# Substitutions in a minibinder against a TlpA family disulfide reductase

The target is a TlpA family protein disulfide reductase from Comamonadaceae.

Target sequence: MPPNRRRCLQLLAGALGGTWGSHALAREATASPPAQVVGRLAPWPARQATPALKALALDGHSRSLPDFAGAPLILNFWATYCAPCRLEMPQFNQLLVRHQARGLRVLAVNHGEMPARVLQFLQTVPFHGDVLLDRSQTQLPAWGGMALPTSFVIDAQGRARFWHMGEIDWLGADVQAALQTVLQG

Starting binder sequence: GLPPSESPEEYLRRELRRAEEAGEEEAAAFLREILEAARGKSKEVSKLYLRFLRNEDLKRYFKENGIDAGELLDRIFEERVREMAAAQ

Backbone model:
């Protein structure tokens, strides 16, 4: 269940949007993720399509979600100024080691920052996954995220299976149990 | 830094000429590498910037001459983002 602050925002947005774009509200593209229990991975609804992802990697190559198919993937939206995002990075490094044999990848999509800032940050904060740059800040909203960090667990076929908005204990038992359902072992 | 109306390639050619005329061989060599990356001939832009961050002589030259390497990297990536969008 969303907090009271979210209900107030929903009412205000509905009032403004309802007067100008009643036909446009029938658009299905950016359906919000389901309600979540704080600190637990929530199942991604089976009827909700997995959004596309496309952004530039730090090496200058364009990447999209199919480039990571064939193994389980954690998709994480983050920024250098996000303290809880920084706390998750050592946990992701541990997961990458733990599940190396199953090909686990962690794809950290930086929300709106310039490459020089991201590279300077990564000089001092070790992260062993892949980094993409969402310069236009369009990818997080397309995935229904409203805050950082936001993460998705994606299976080897590229289908979103779980998600969480906010910090999570990636090494905790509940999260590990959910991860096991998408690991191929 | 980098003028808003000037491309990274134009800027780099001007700064490269200045470094060459000043006999600044290390700075000129580095600017040539960045220029090649800016023209799409190298996919090493991130590695070049990391090398810059670890080179005190290059950082001093860039600072003394008003060259912002981070801004250059950012503009080169910005052009590649536009190229990615146009390829659709």
């Amino acid at each position: 269940m969303p907090p009271n602050r979210r209900r107030c925002l929903q009412l205000l947005a509905g009032a403004l949007g309802g007067t100008w774009g009643s036909h446009a509200l029938a658009r299905e593209a950016t359906a919000s993720p389901p309600a979540q229990v704080v600190g637990r991975l929530a199942p991604w609804p089976a009827r909700q399509a997995t959004p596309a992802l496309k952004a530039l990697a730090l090496d200058g190559h364009s990447r999209s979600l199919p480039d990571f198919a064939g193994a389980p993937l954690i998709l994480n939206f983050w920024a250098t100024y996000c303290a809880p995002c920084r706390l998750e990075m050592p946990q992701f490094n541990q997961l990458l080691v733990r599940h190396q044999a199953r090909g686990l990848r962690v794809l950290a999509v930086n929300h709106g920052e310039m490459p020089a800032r991201v590279l300077q940050f990564l000089q001092t904060v070790p992260f062993h996954g892949d980094v993409l740059l969402d310069r236009s800040q369009t990818q997080l909203p397309a995935w229904g995220g409203m805050a950082l960090p936001t993460s998705f667990v994606i299976d080897a076929q590229g289908r979103a299976r779980f998600w969480h908005m906010g910090e999570i204990d990636w090494l905790g038992a509940d999260v590990q149990a959910a991860l096991q359902t998408v690991l191929q072992g | 830094g980098l003028p808003p109306s000037e491309s990274p390639e134009e800027y780099l050619r001007r700064e490269l000429r200045r470094a060459e005329e000043a006999g600044e061989e290390e700075a000129a060599a580095f600017l040539r590498e960045i220029l090649e990356a800016a023209r799409g001939k190298s996919k090493e832009v991130s590695k070049l910037y990391l090398r810059f961050l670890r080179n005190e002589d290059l950082k001093r030259y860039f600072k003394e001459n008003g060259i912002d390497a981070g801004e250059l990297l950012d503009r080169i990536f910005e052009e590649r983002v536009r190229e990615m969008a146009a390829a659709q």

All structures and outcomes here are computed predictions, not experimental measurements.

## S46F + L73K + V81I

Predicted binding is weaker with S46F + L73K + V81I than with the starting binder, which remains the current lead. Neither can be placed reliably on the target, so contacts offer no explanation.

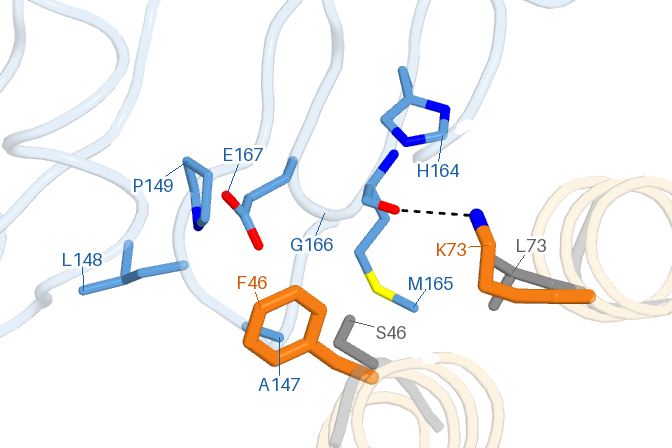
S46F + L73K near target L148, P149 and M165, old binder overlaid on the new pose (old side chains gray, new orange, target blue). Dashes in these pictures mark polar contacts in a single prediction; a bond that most other predictions lack is treated as absent in the text.

## N55S + F77W

N55S + F77W decreases predicted affinity and is not kept. It shortens a loop side chain and enlarges an aromatic one in helix 5, but the binding mode stays uncertain and neither can be singled out.

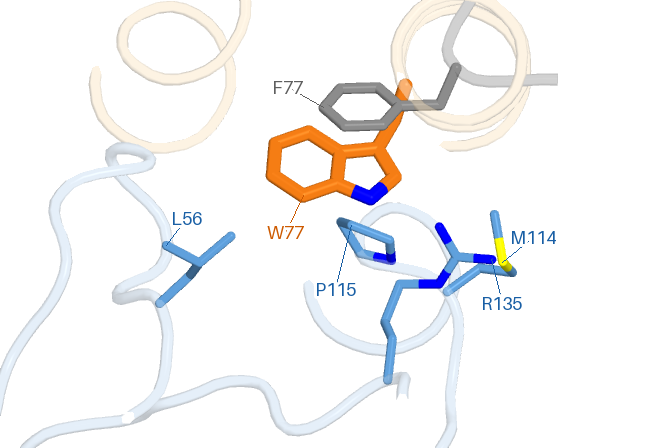
F77W near target L56, M114, P115 and R135, old binder overlaid on the new pose.

## Y49Q + Q88E

The modelled interaction gets weaker with Y49Q + Q88E, so the starting binder stays. Helix 3 loses an aromatic ring and the C-terminus gains a charge, with no dependable complex to show which matters.

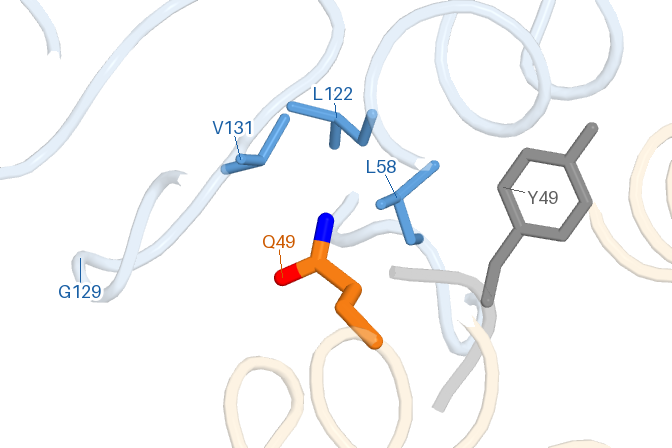
Y49Q near target L58, L122 and V131, old binder overlaid on the new pose.

## K43S + D74N

K43S + D74N increases predicted affinity and becomes the current lead. The binder now adopts a defined position: N74 lies against target M114 and hydrogen-bonds to the backbone of target A116, while S43 grazes target D59 and H61. Removing the long lysine may let helix 3 approach, though neither substitution is tested alone.

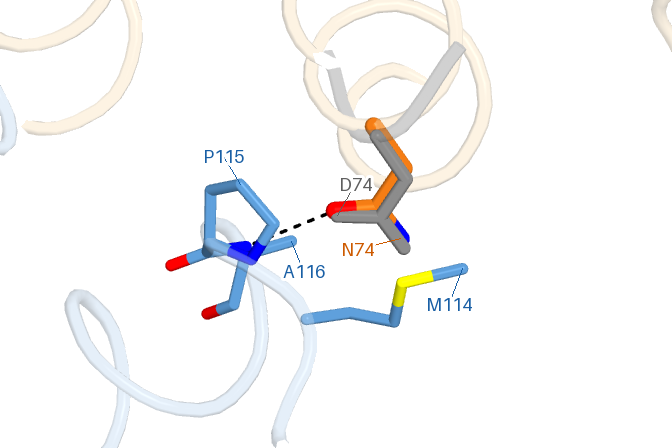
D74N beside target M114, P115 and A116.

## L50Y + N74E + M84E

Predicted binding is much weaker for L50Y + N74E + M84E, which is dropped. In the current lead, L50 meets target L119 and Q123, and M84 meets target K54, L56 and S62. The mutant has no reliable placement, perhaps because a bulky ring and two long acidic side chains disturb the packing.

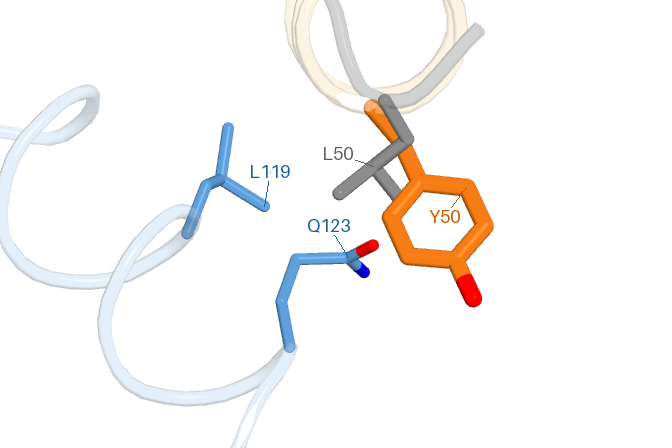
L50Y overlaid on the earlier pose, near target L119 and Q123.

## S46M + R54E + N74D

With S46M + R54E + N74D, predicted affinity increases greatly, and all three are carried forward. Binder position 46 gives up a hydrogen bond to the target L58 backbone but now contacts target P115 as well as L119, a nonpolar patch that plausibly suits methionine. D74 keeps its backbone hydrogen bond and also reaches target P115. The gain comes although binder position 54 loses its hydrogen bond to target Q123, and binder L50 and L73 lose some packing.

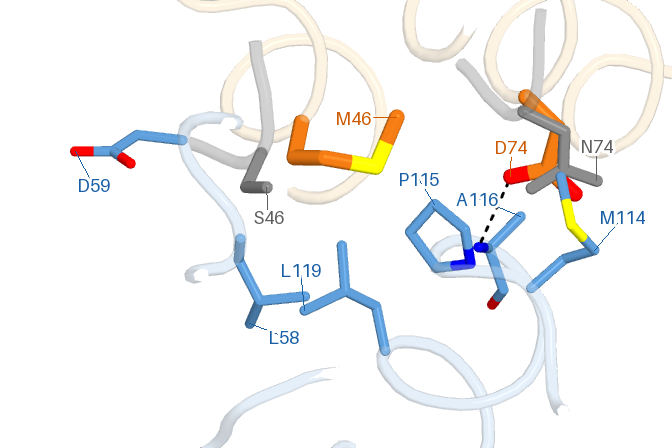
N74D and S46M among target L58, M114, P115, A116 and L119.

## Y49I + D74L

Y49I + D74L makes the modelled interaction much weaker, and the current lead stands. The mutant's position is uncertain. Isoleucine removes the ring that rests on target A116 and L119, and a leucine side chain cannot hydrogen-bond to the A116 backbone; either could contribute.

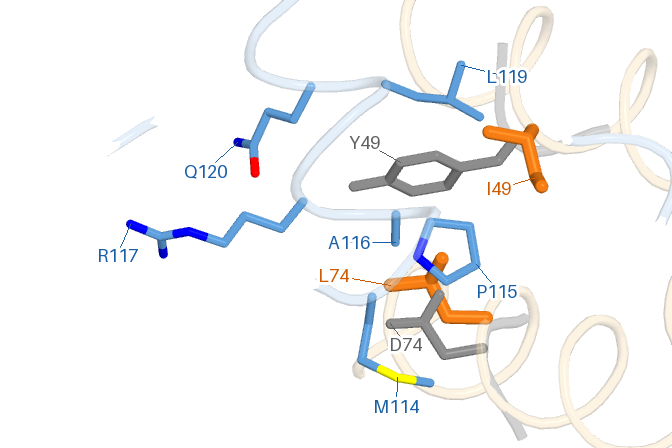
D74L and Y49I overlaid on the earlier pose, near target M114, A116 and L119.

## G70S + D74P + M84Q

Predicted affinity decreases sharply with G70S + D74P + M84Q, which is set aside. No clear binding mode remains. Proline removes the carboxylate facing target A116 and may distort helix 5, serine adds bulk near that same alanine, and glutamine replaces the methionine lying against target G60 and H61.

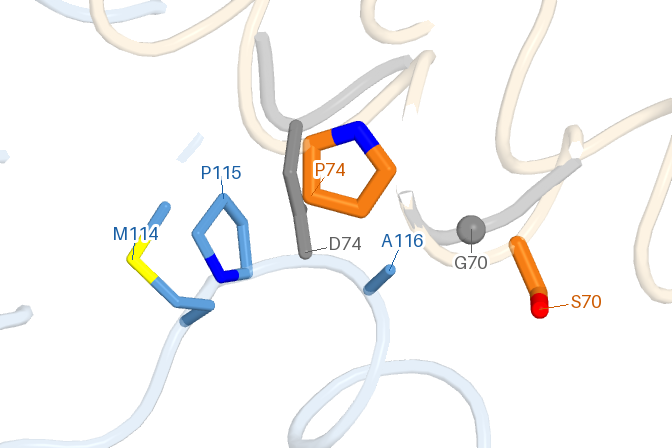
D74P and G70S overlaid on the earlier pose, near target M114, P115 and A116.

## M46A + V81L + M84E

M46A + V81L + M84E gives much weaker predicted binding and is not retained. The mutant does not dock convincingly. Alanine is probably too short to cover target P115 and L119, but the other substitutions alter side chains facing target L56, G60 and H61 and may share the blame.

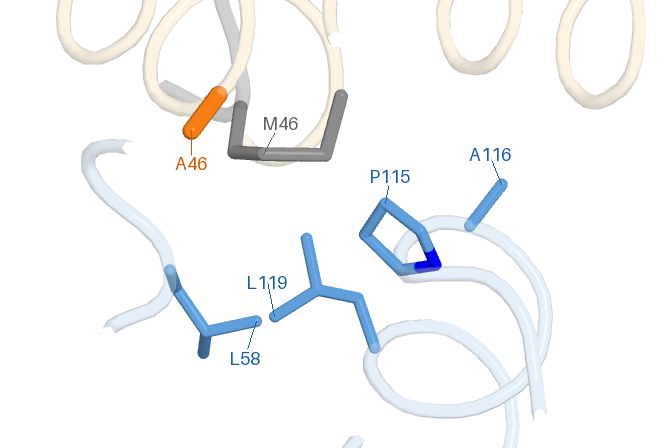
M46A overlaid on the earlier pose, near target L58, P115 and L119.

## F77W

The modelled interaction gets much stronger with F77W alone, making this mutant the current lead. Tryptophan keeps phenylalanine's contacts with target G60, P115 and L133, adds target L56 and R135, and exchanges packing against target L58 for a hydrogen bond to its backbone. The larger ring and its NH donor likely explain the gain. The earlier decrease with N55S + F77W may reflect N55S, or a binder that had no settled position.

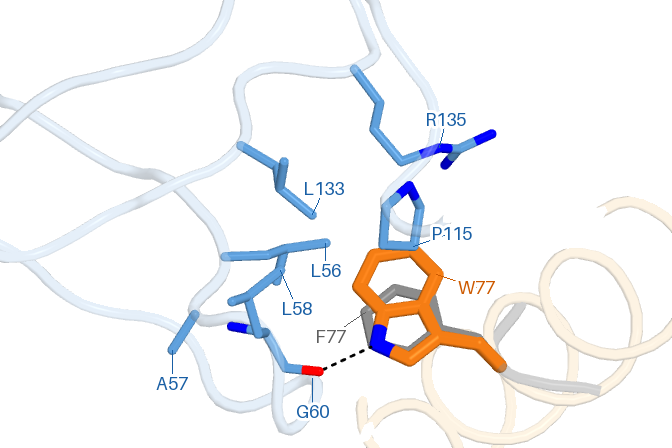
F77W among target L56, L58, G60, P115, L133 and R135.

## I34T + M46S + W77E

I34T + M46S + W77E greatly decreases predicted affinity and is discarded. The complex becomes ill-defined, plausibly because both large nonpolar side chains around target P115 turn polar. Binder I34 has no persistent target contact, though threonine there could affect the fold.

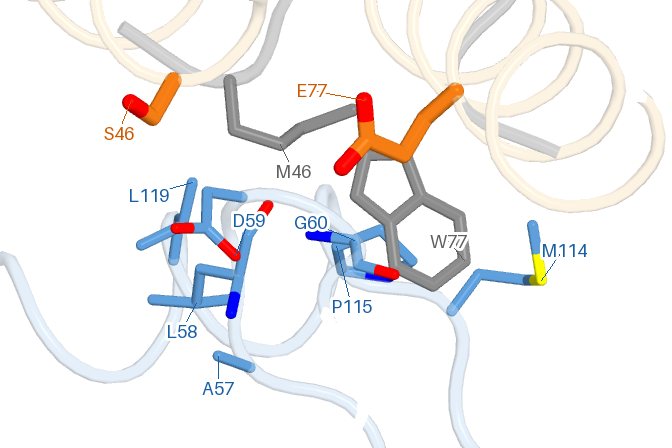
W77E and M46S overlaid on the earlier pose, near target L58, P115 and L119.

## Y49I + E54L + G70L

For Y49I + E54L + G70L, predicted binding is far weaker, leaving the current lead unchanged. Without a trustworthy placement, the causes are tentative: the ring against target A116 and L119 is gone, and leucine may crowd A116 where binder G70 just fits. Binder E54 only brushes target Q123.

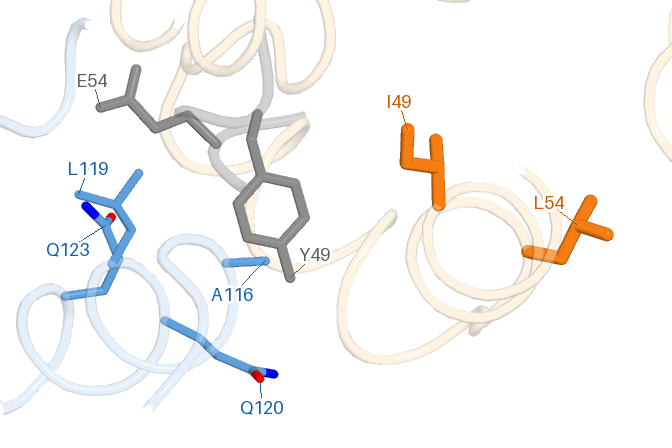
Y49I and E54L overlaid on the earlier pose, near target A116, L119 and Q123.

## E44D + M46L + V81A

E44D + M46L + V81A substantially weakens the modelled interaction and is not kept. The binder still docks, with position 44 making no lasting contact and L46 adding target L58. However, A81 loses target L56, and binder L53 loses target L119. These losses may outweigh the added packing, but the contacts do not clearly explain so large a decrease.

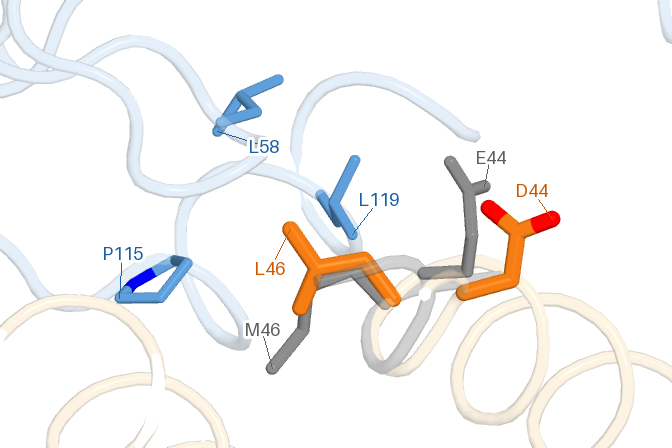
M46L and E44D with target L58, P115 and L119, old binder overlaid on the new pose.

## L53K + E78D

Predicted affinity falls steeply with L53K + E78D, and the current lead is retained. The mutant cannot be positioned with confidence. Lysine brings charge to where leucine meets target L119, Q120 and Q123, while aspartate may be too short to preserve the salt bridge from binder E78 to target R135.

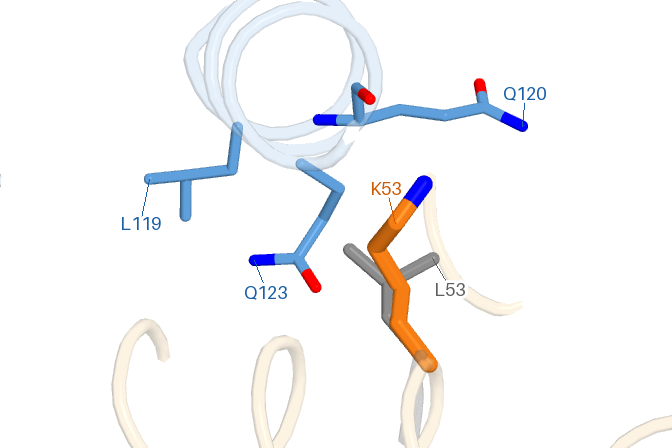
L53K overlaid on the earlier pose, near target L119, Q120 and Q123.

## Y49L + D74F

Y49L + D74F yields much weaker predicted binding and is dropped. Its binding mode is unresolved. As with Y49I + D74L, the tyrosine ring and the polar partner of target A116 disappear together, so their contributions cannot be separated.

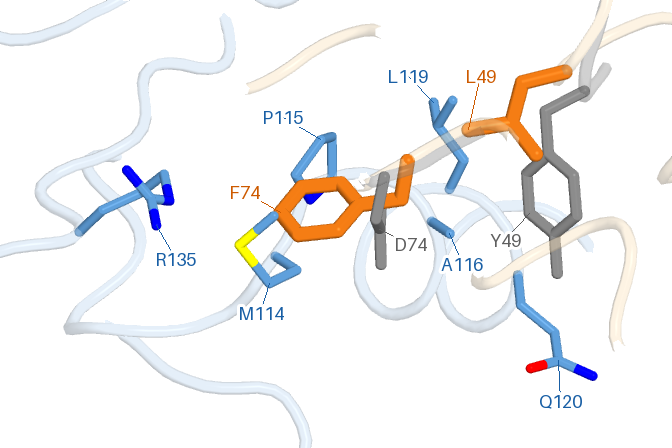
D74F and Y49L overlaid on the earlier pose, near target M114, A116 and L119.

## L50F + L53F + E78R

The modelled interaction gets far weaker with L50F + L53F + E78R, which is not adopted. No dependable complex emerges. Two phenylalanines may crowd target L119, and arginine would be expected to repel target R135, which glutamate attracts.

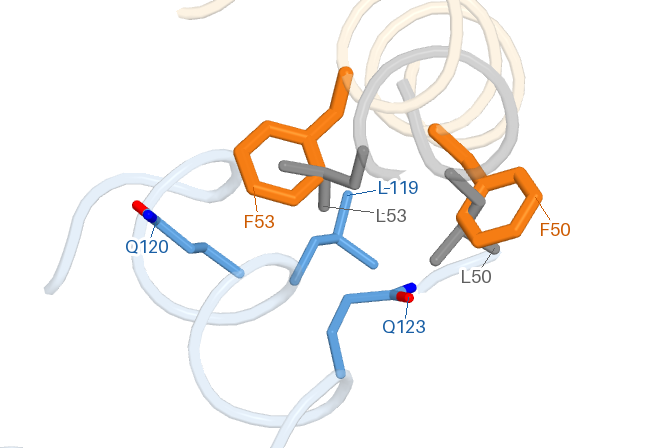
L53F and L50F with target L119, Q120 and Q123.

## E24D + D74N

E24D + D74N leaves predicted affinity essentially unchanged, so the current lead stays. Binder position 24 makes no sustained target contact. N74, like aspartate, touches target M114, P115 and A116 and hydrogen-bonds to the A116 backbone, suggesting that size and hydrogen bonding matter more here than charge. This also hints that K43S drove the gain from K43S + D74N.

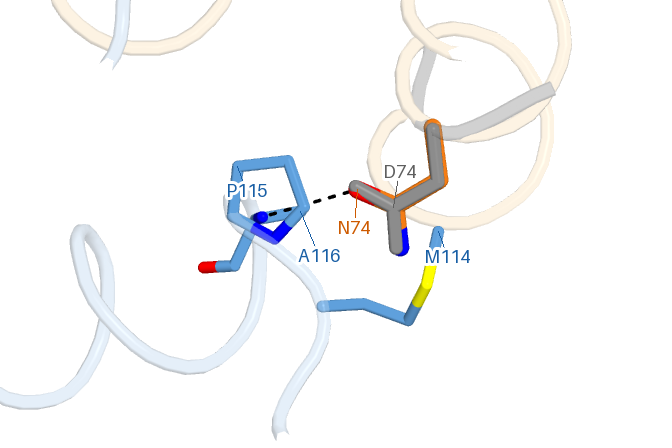
D74N against target M114, P115 and A116.

## S42P + M46I + E54R

Predicted binding is stronger with S42P + M46I + E54R, and all three are kept. P42 rests on target D59 and G60, where serine had no stable contact, and proline is often tolerated near the start of a helix. I46 adds target L58 to the contacts with P115 and L119, while R54, like glutamate, only skims target Q123. The added packing may account for the gain, even though binder W77 and V81 lose target G60.

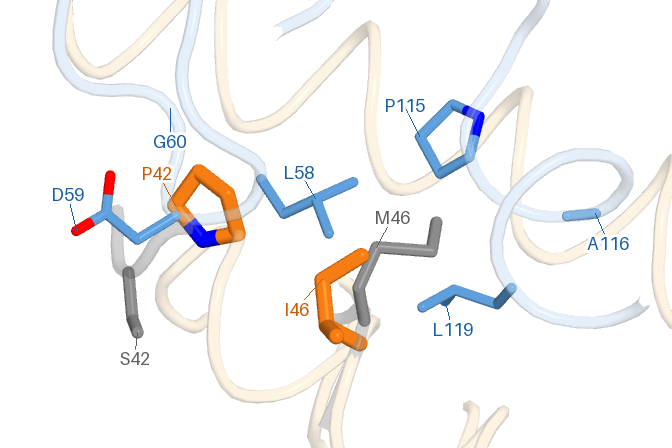
M46I and S42P beside target L58, D59, G60, P115 and L119.

## S42P + K43S + S46I + F77W

The best design overall carries these four substitutions relative to the starting binder, and its predicted binding is much stronger, with a confidently modelled interface.

Final binder sequence: GLPPSESPEEYLRRELRRAEEAGEEEAAAFLREILEAARGKPSEVIKLYLRFLRNEDLKRYFKENGIDAGELLDRIWEERVREMAAAQ

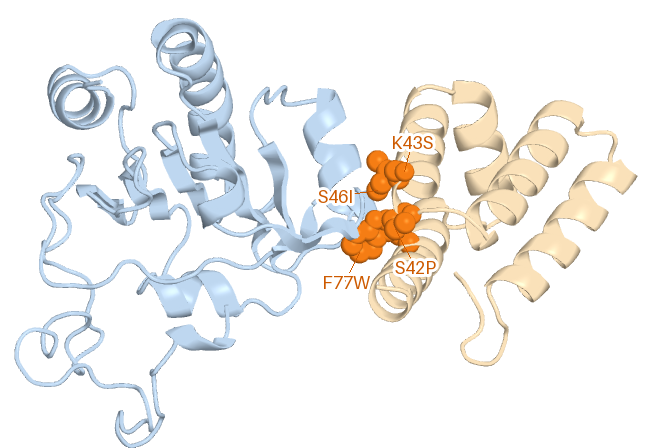
The final complex, target pale blue and binder pale orange, with side chains that differ from the start as orange spheres.

The predictions favor an interface carried by binder helices 3 and 5. On helix 5, the best-supported choice is W77, which contacts target M114, P115, L133 and R135 and hydrogen-bonds to the target L58 backbone. Binder position 74 suits a short hydrogen-bond acceptor, aspartate or asparagine, for the target A116 backbone. E78 pairs with target R135, and M84 covers target G60 and H61.

On helix 3, the predictions favor compact P42 and S43 beside target D59, and isoleucine or methionine at 46 against target P115 and L119. Binder Y49, L50 and L53 complete the packing around target L119.

Changes to avoid are less certain, because they come from combined substitutions. Weaker predicted binding accompanies nonpolar residues or glutamate at binder position 74, charge at 53, 77 or 84, loss of the ring at 49, aromatics at 50 or 53, and replacement of G70, E78 or V81. At 46, it accompanies alanine and serine but also leucine and phenylalanine, so hydrophobicity alone is no guarantee.